# Reading mutations in a minibinder against an HMA domain-containing protein

The target is an HMA domain-containing protein from Streptomycetaceae.

Target sequence: MSDTTATSSCCSPTGSCHSQAATETAAAQPVTTVYEVSGMTCGHCEASVSREIGALDGVGTVQVELSTGRVTVTSDEEPDDARIAAAVDAAGYTLTGRAAQEER

Starting minibinder: SFPMMLLVREIARKLREAVERIKRKYGRKDITLTIRQEGSFLYINFSVGTRTYLFVMRVRPELKAKTLRYVDVIMRIMDEIVRRANN

A model of the two together, with the target as the first chain:
Amino acid sequence: MSDTTATSSCCSPTGSCHSQAATETAAAQPVTTVYEVSGMTCGHCEASVSREIGALDGVGTVQVELSTGRVTVTSDEEPDDARIAAAVDAAGYTLTGRAAQEER
Amino acid sequence: SFPMMLLVREIARKLREAVERIKRKYGRKDITLTIRQEGSFLYINFSVGTRTYLFVMRVRPELKAKTLRYVDVIMRIMDEIVRRANN
């Protein structure tokens, strides 16, 4: 009667302990890529570009800085520049390329 | 939908808490945050002093964990923006 079937027993008489390990499944880290877009002169432009890029599969978030024309795209994996360019074009603007990466 | 509404509320809470942490961390009072939803998209306006930044993200309740990971990215970018503004 006194046997405790240990589903959670921390230590045994031999000094071995089985700790409970919560192993989270590692998720792929998002990739951040910075592009330059010409022709964005107002807040409506910013929202349109962001919406078109954000609708692409694999894109998670889009950040626009109007003062520089820079668009930061965060995605599941390295984005396809041609697809980004097409989205920017569909919004009515021009992708001029990738911006210089920030020093890290 | 109800799952969308719950996730959007969670995202908004996380972002607001992050902004308050950033204000305390860098000693700034000139940070504002507004969040607007249009369909499945969130438009997140973030300002520091005179500069403004727009984050747009697609909210997918069926992919909650992935959606929240992108929120974490936004929070890290916000922290970096303010860190650089203080330099």

All structures and outcomes here are computed, so each verdict rests on a prediction rather than a laboratory measurement.

## 1. F41W

Binder Phe41, on strand 2, rests against Arg51, Gly54 and Ala55 in a target helix. Is F41W a gain, a loss or a wash?

It is a predicted gain. Tryptophan touches the same residues, and its broader ring probably covers more of the shallow surface that glycine and alanine provide. This variant becomes the running best.

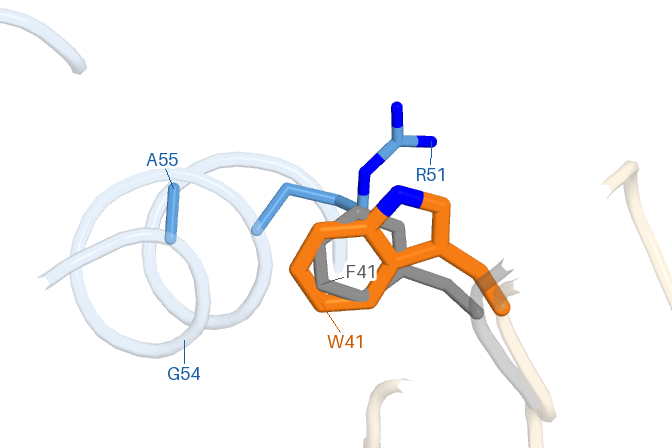
F41W is shown with the old side chain in gray, the new one in orange, and target Arg51, Gly54 and Ala55 in blue. These views use one predicted model apiece and draw its polar contacts as dashes; only those that persist from model to model count as bonds in the text.

## 2. I74T

Ile74, in binder helix 2, leans on target Thr61. What would you predict I74T does to complex formation?

The prediction is essentially no effect. The smaller threonine only grazes Thr61, but binder Phe55 now meets that residue, which may compensate. The running best keeps Ile74.

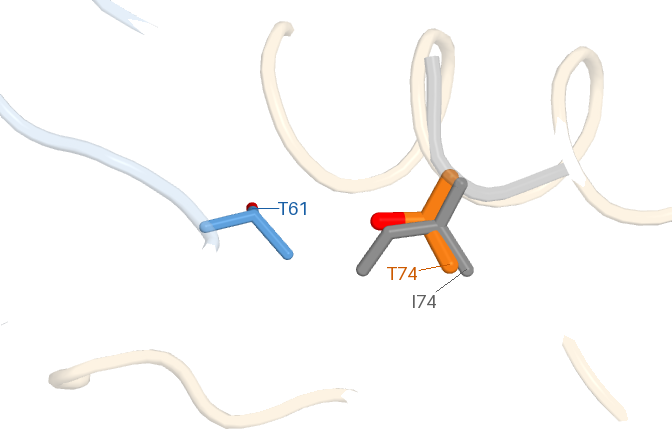
I74T is shown beside target Thr61.

## 3. Y70W

Tyr70, also in binder helix 2, lies against target Pro30, Gly60, Thr61, Thr74 and Ser75, and hydrogen-bonds to the backbone and side chain of target Asp76. Would Y70W raise or lower binding relative to the running best?

It is expected to lower it. Tryptophan touches much the same patch but makes no hydrogen bond to Asp76. Binder Met57 also loses contact with target Thr61, and binder Val73 with target Pro30. The site probably needs the tyrosine hydroxyl, and the larger ring may unsettle its neighbors. Tyr70 stays.

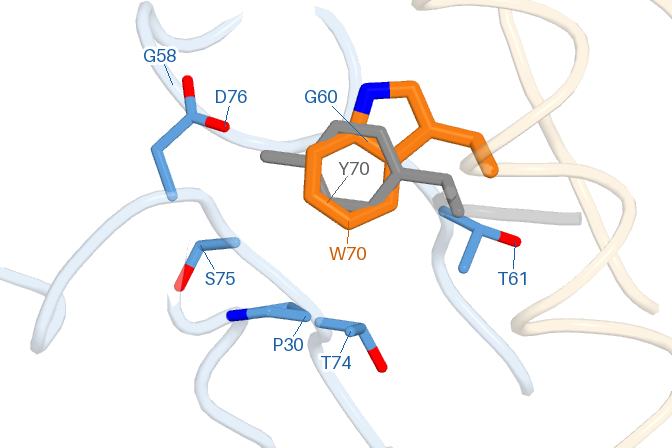
Y70W is shown among target residues including Pro30, Gly60, Thr74, Ser75 and Asp76.

## 4. W41Q

Binder Trp41 covers target Arg51, Gly54 and Ala55. In the model, does W41Q tighten or loosen the complex?

It loosens the modelled complex greatly. Glutamine finds no lasting contact, and binder Tyr43 loses its hydrogen bond to target Arg51. Binder Arg58 gains hydrogen bonds to the backbone of target Gly54 and Gly60, but these apparently cannot replace an aromatic ring against the helix. Trp41 is retained.

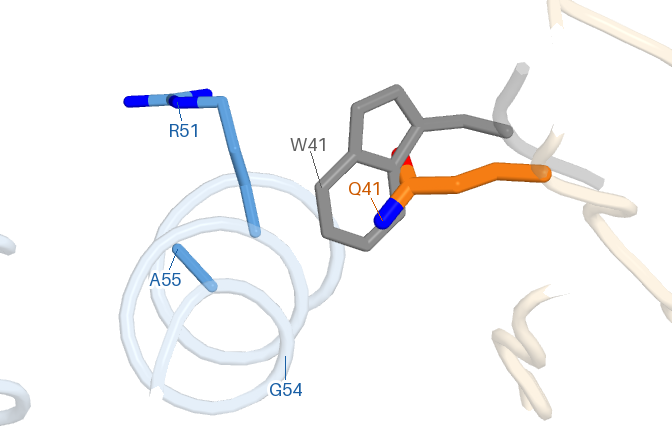
W41Q is shown with target Arg51, Gly54 and Ala55.

## 5. T52P

Thr52, on binder strand 3, has no consistent contact with the target in the running best. Does T52P make a weaker binder?

The predicted binder is no weaker, just equivalent. Proline makes no regular contact either. It often disrupts strands because it lacks a backbone NH, but no such cost shows here. The mutation is not carried forward.

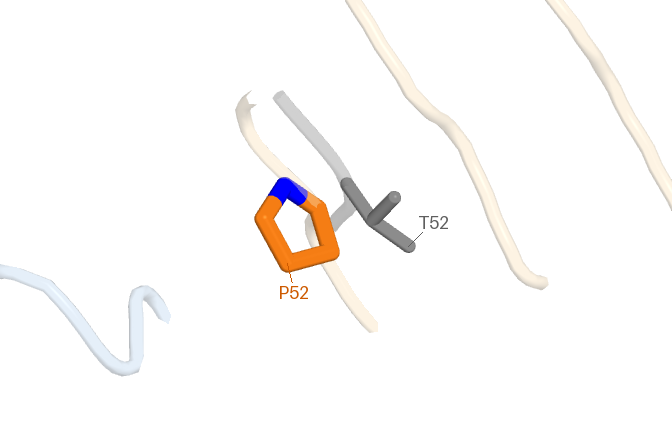
T52P is shown with no target residue near enough to draw.

## 6. R51N

The binder's own Arg51, on strand 3, forms a salt bridge with target Glu65. Does R51N improve binding, or is it a liability?

Neither: it is predicted to be neutral. Asparagine gives up the salt bridge and only brushes target Ser67, suggesting that the charge pair adds little, as is common when water can compete for both partners. The running best is unchanged.

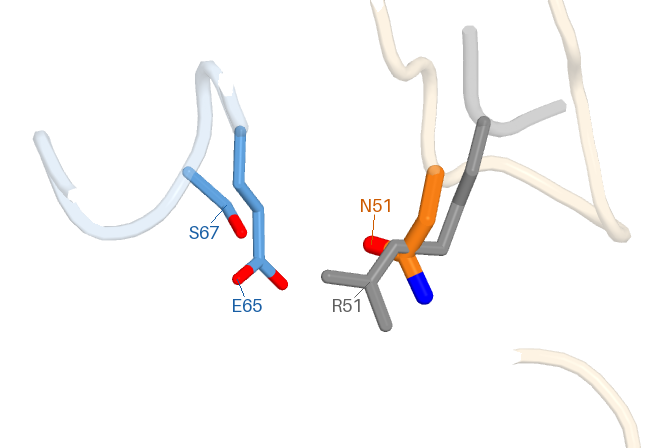
R51N is shown near target Glu65 and Ser67.

## 7. R69Q

Arg69, in binder helix 2, makes no sustained contact with the target. Do you expect a gain, a loss or a wash from R69Q?

The computed result is a wash. Glutamine hydrogen-bonds to the backbone of target Ala28 and touches target Pro30, so the contacts alone do not explain the lack of benefit. Arg69 remains.

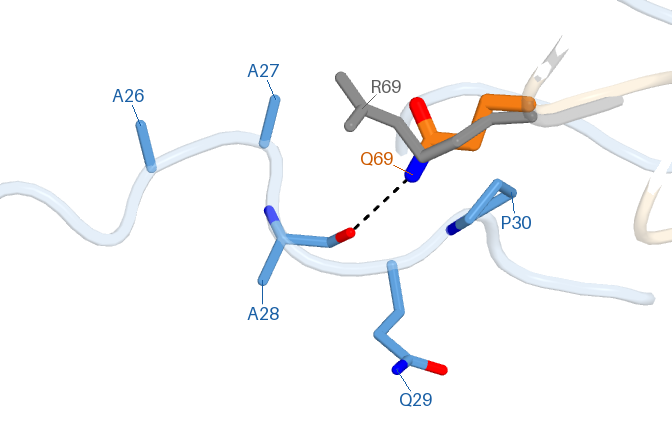
R69Q is shown alongside the target stretch from Ala26 to Pro30.

## 8. R83D

Arg83, late in binder helix 2, has no regular partner on the target. How does the charge reversal R83D affect complex formation?

It is predicted to leave complex formation unaffected. Aspartate finds no partner either, so the charge here probably matters little to the interface. The mutation is set aside.

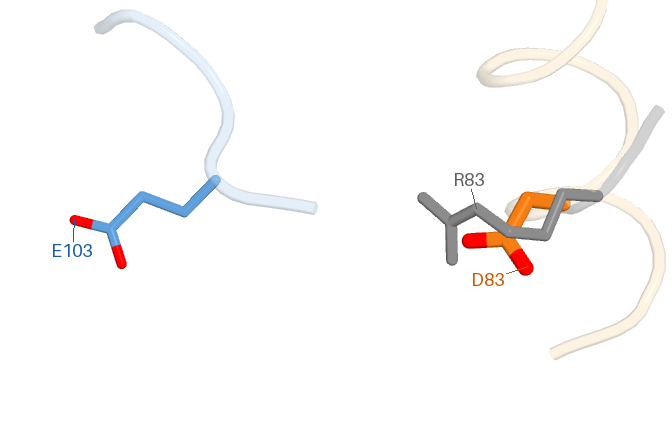
R83D is shown with target Glu103.

## 9. K14R

Lys14, in binder helix 1, does not engage the target in any lasting way. Would K14R raise or lower binding?

Neither, as predicted binding stays about level. Arginine preserves the positive charge and likewise stays clear of the target, which probably explains the result. The running best keeps Lys14.

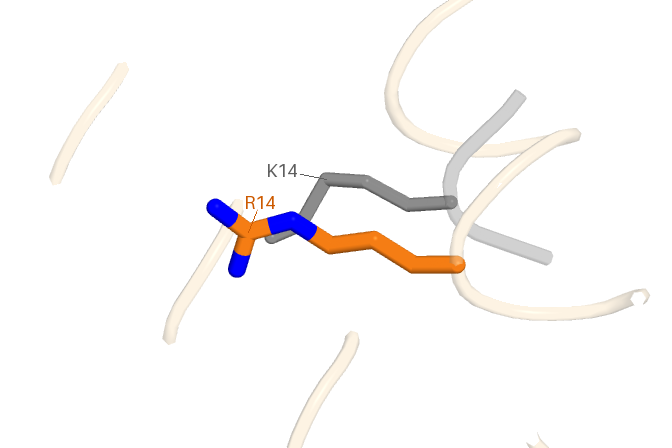
K14R is shown with no target residue within drawing range.

## 10. M57R

Met57, on binder strand 3, sits against target Thr61. Does M57R tighten or loosen the modelled complex?

The modelled complex becomes much looser. Arginine trades the Thr61 contact for a hydrogen bond to the backbone of target Gly60, while binder Tyr70 gains one to the backbone of target Ser75. A likely reason for the loss is that a charged group, costly to strip of water, replaces useful nonpolar packing. Met57 stays.

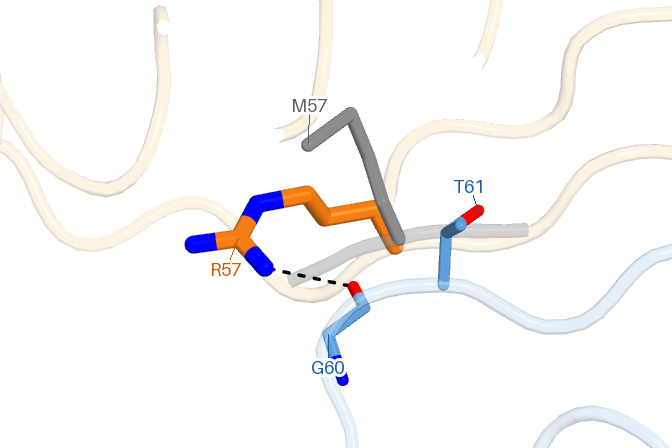
M57R is shown beside target Gly60 and Thr61.

## 11. I77Q

Ile77, in binder helix 2, only skims target Gln63 and Thr72. Does I77Q make this a weaker binder?

It is in fact predicted to be stronger. Glutamine hydrogen-bonds to target Gln63 and Thr74, and its amide probably suits these polar strand residues better than a hydrocarbon does. Elsewhere, binder Thr52 gains a backbone hydrogen bond with target Leu66, while binder Val73 loses contact with target Pro30. I77Q joins F41W in the running best.

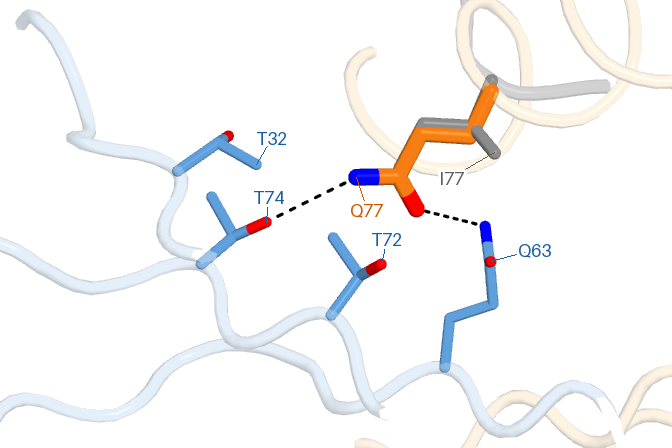
I77Q is shown with target Thr32, Gln63, Thr72 and Thr74.

## 12. W41Q

With Gln77 now in the binder, its Trp41 still lies over target Arg51, Gly54 and Ala55. In this setting, does W41Q improve binding, or is it a liability?

It is a predicted liability, though less severe than in round 4. Glutamine makes only glancing contact with the patch. Binder Tyr43 loses its hydrogen bond to target Arg51, and binder Arg51 its salt bridge to target Glu65. New hydrogen bonds from binder Arg58, this time to the backbone of target Gly54 and Ala55, again seem a poor substitute for the ring. Trp41 is kept.

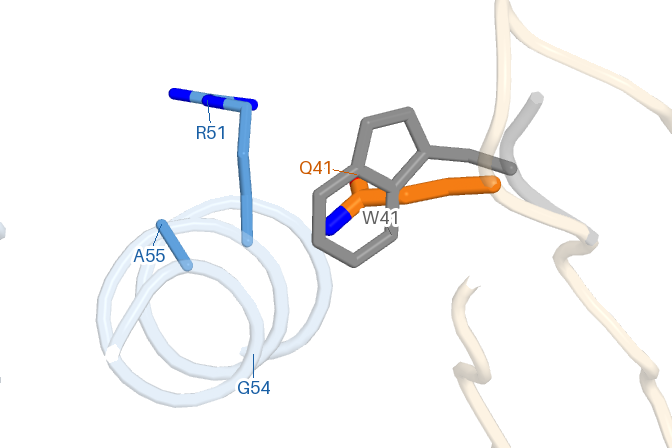
W41Q is shown against target Arg51, Gly54 and Ala55.

## 13. R58K

Arg58, on binder strand 3, lightly touches target Gly60. Is R58K a gain, a loss or a wash?

The prediction is a wash. Lysine keeps both the charge and the faint contact, so it probably serves equally well. The salt bridge from binder Arg51 to target Glu65 disappears without evident cost. Arg58 remains in the running best.

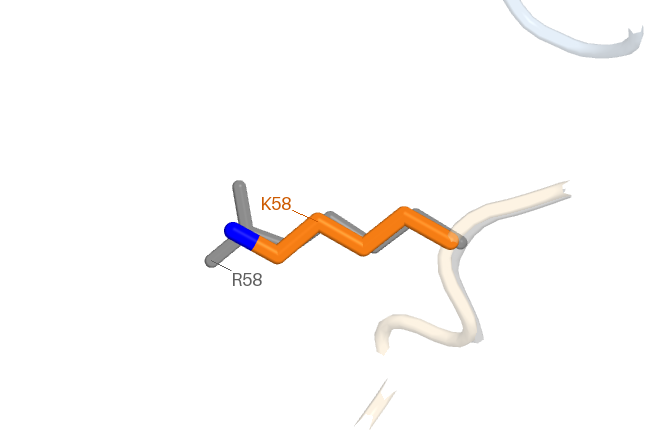
R58K is shown with no target residue close enough to include.

## 14. V56M

Val56, on binder strand 3, nestles against target Ser50, while its backbone hydrogen-bonds to target Thr61 and pairs with the backbone of target Val62. What does V56M do to complex formation?

Complex formation is predicted to be disfavored. Methionine keeps these contacts and also reaches target Arg51, so no lost contact explains the outcome. Perhaps the compact, beta-branched valine supports the strand and fits the space better than a long, flexible chain. Val56 is retained.

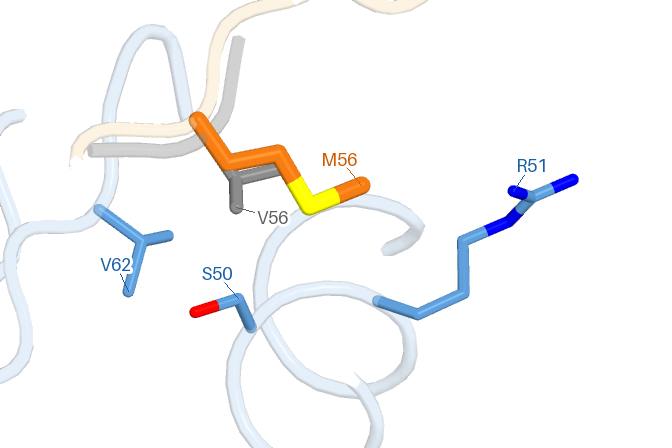
V56M is shown with target Ser50, Arg51 and Val62.

## 15. R51K

In the running best, binder Arg51 forms its salt bridge with target Glu65. Would R51K raise or lower binding?

Binding is expected to stay about the same. Lysine forms the same salt bridge, suggesting that arginine's particular shape is not needed here. The mutation is not adopted.

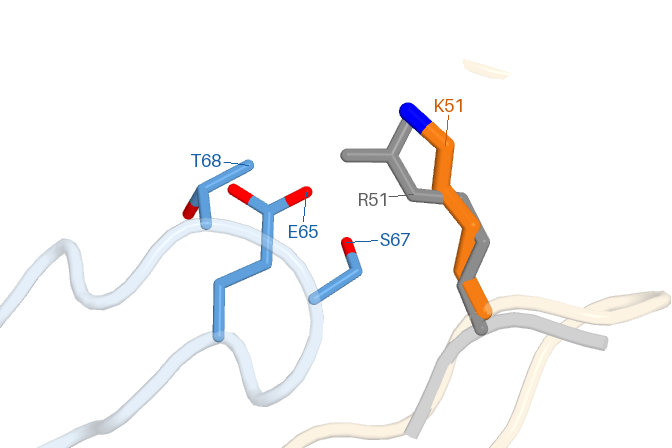
R51K is shown near target Glu65, Ser67 and Thr68.

## 16. R51H

R51H replaces binder Arg51, the partner of target Glu65, with a shorter and mostly uncharged histidine. Does it tighten or loosen the modelled complex?

Neither, as the computed binding hardly changes. Histidine scarcely reaches Glu65 and the salt bridge is gone. Taken with asparagine and lysine, this suggests that the bridge is dispensable. The running best stays as it is.

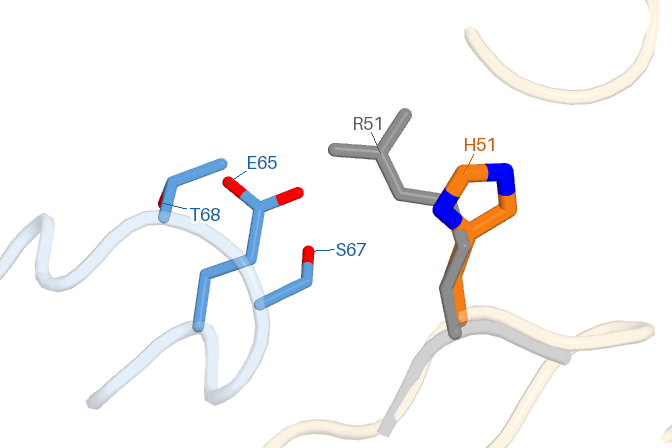
R51H is shown beside target Glu65, Ser67 and Thr68.

## What this target wants from a binder

The best design overall carries F41W and I77Q. It is predicted to bind far better than the starting design, and its interface is modelled with confidence.

Its sequence is: SFPMMLLVREIARKLREAVERIKRKYGRKDITLTIRQEGSWLYINFSVGTRTYLFVMRVRPELKAKTLRYVDVIMRQMDEIVRRANN

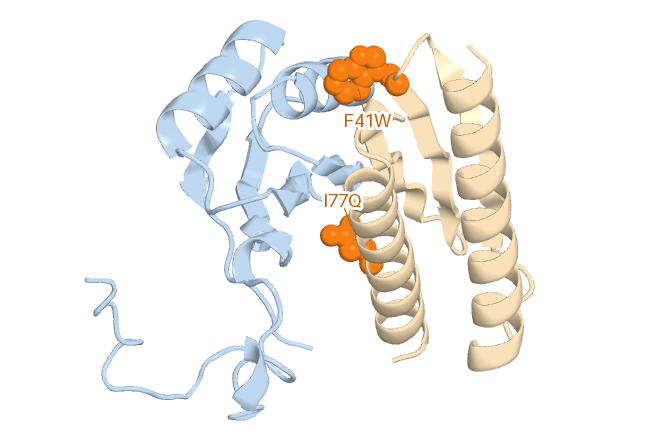
The whole final complex is shown with the target in pale blue, the binder in pale orange, and the side chains changed by F41W and I77Q as orange spheres.

The predictions favor a large aromatic side chain at binder position 41, lying over target Arg51, Gly54 and Ala55. Tryptophan does better than phenylalanine, while glutamine loses to tryptophan in both backgrounds tried.

In the modelled complex, binder strand 3 pairs its backbone with the target's, through Thr52, Leu54 and Val56 facing target Leu66, Val64 and Val62. On this strand, the predictions favor compact valine over methionine at position 56, and strongly favor nonpolar methionine over arginine at position 57.

On binder helix 2, they favor side chains that match the target's polar groups: tyrosine at position 70 for target Asp76, and glutamine at position 77 for target Gln63 and Thr74. Binder positions 14, 51, 58, 69, 74 and 83 tolerate the mutations tried. So does position 52, although proline is tried there only before the backbone bond to target Leu66 appears.

The changes to avoid, according to the predictions, are removing the ring at binder position 41, lengthening the side chain at 56, placing arginine at 57 and trading tyrosine for tryptophan at 70. An added contact is not enough in itself, since new hydrogen bonds turn up in better, equivalent and worse variants alike.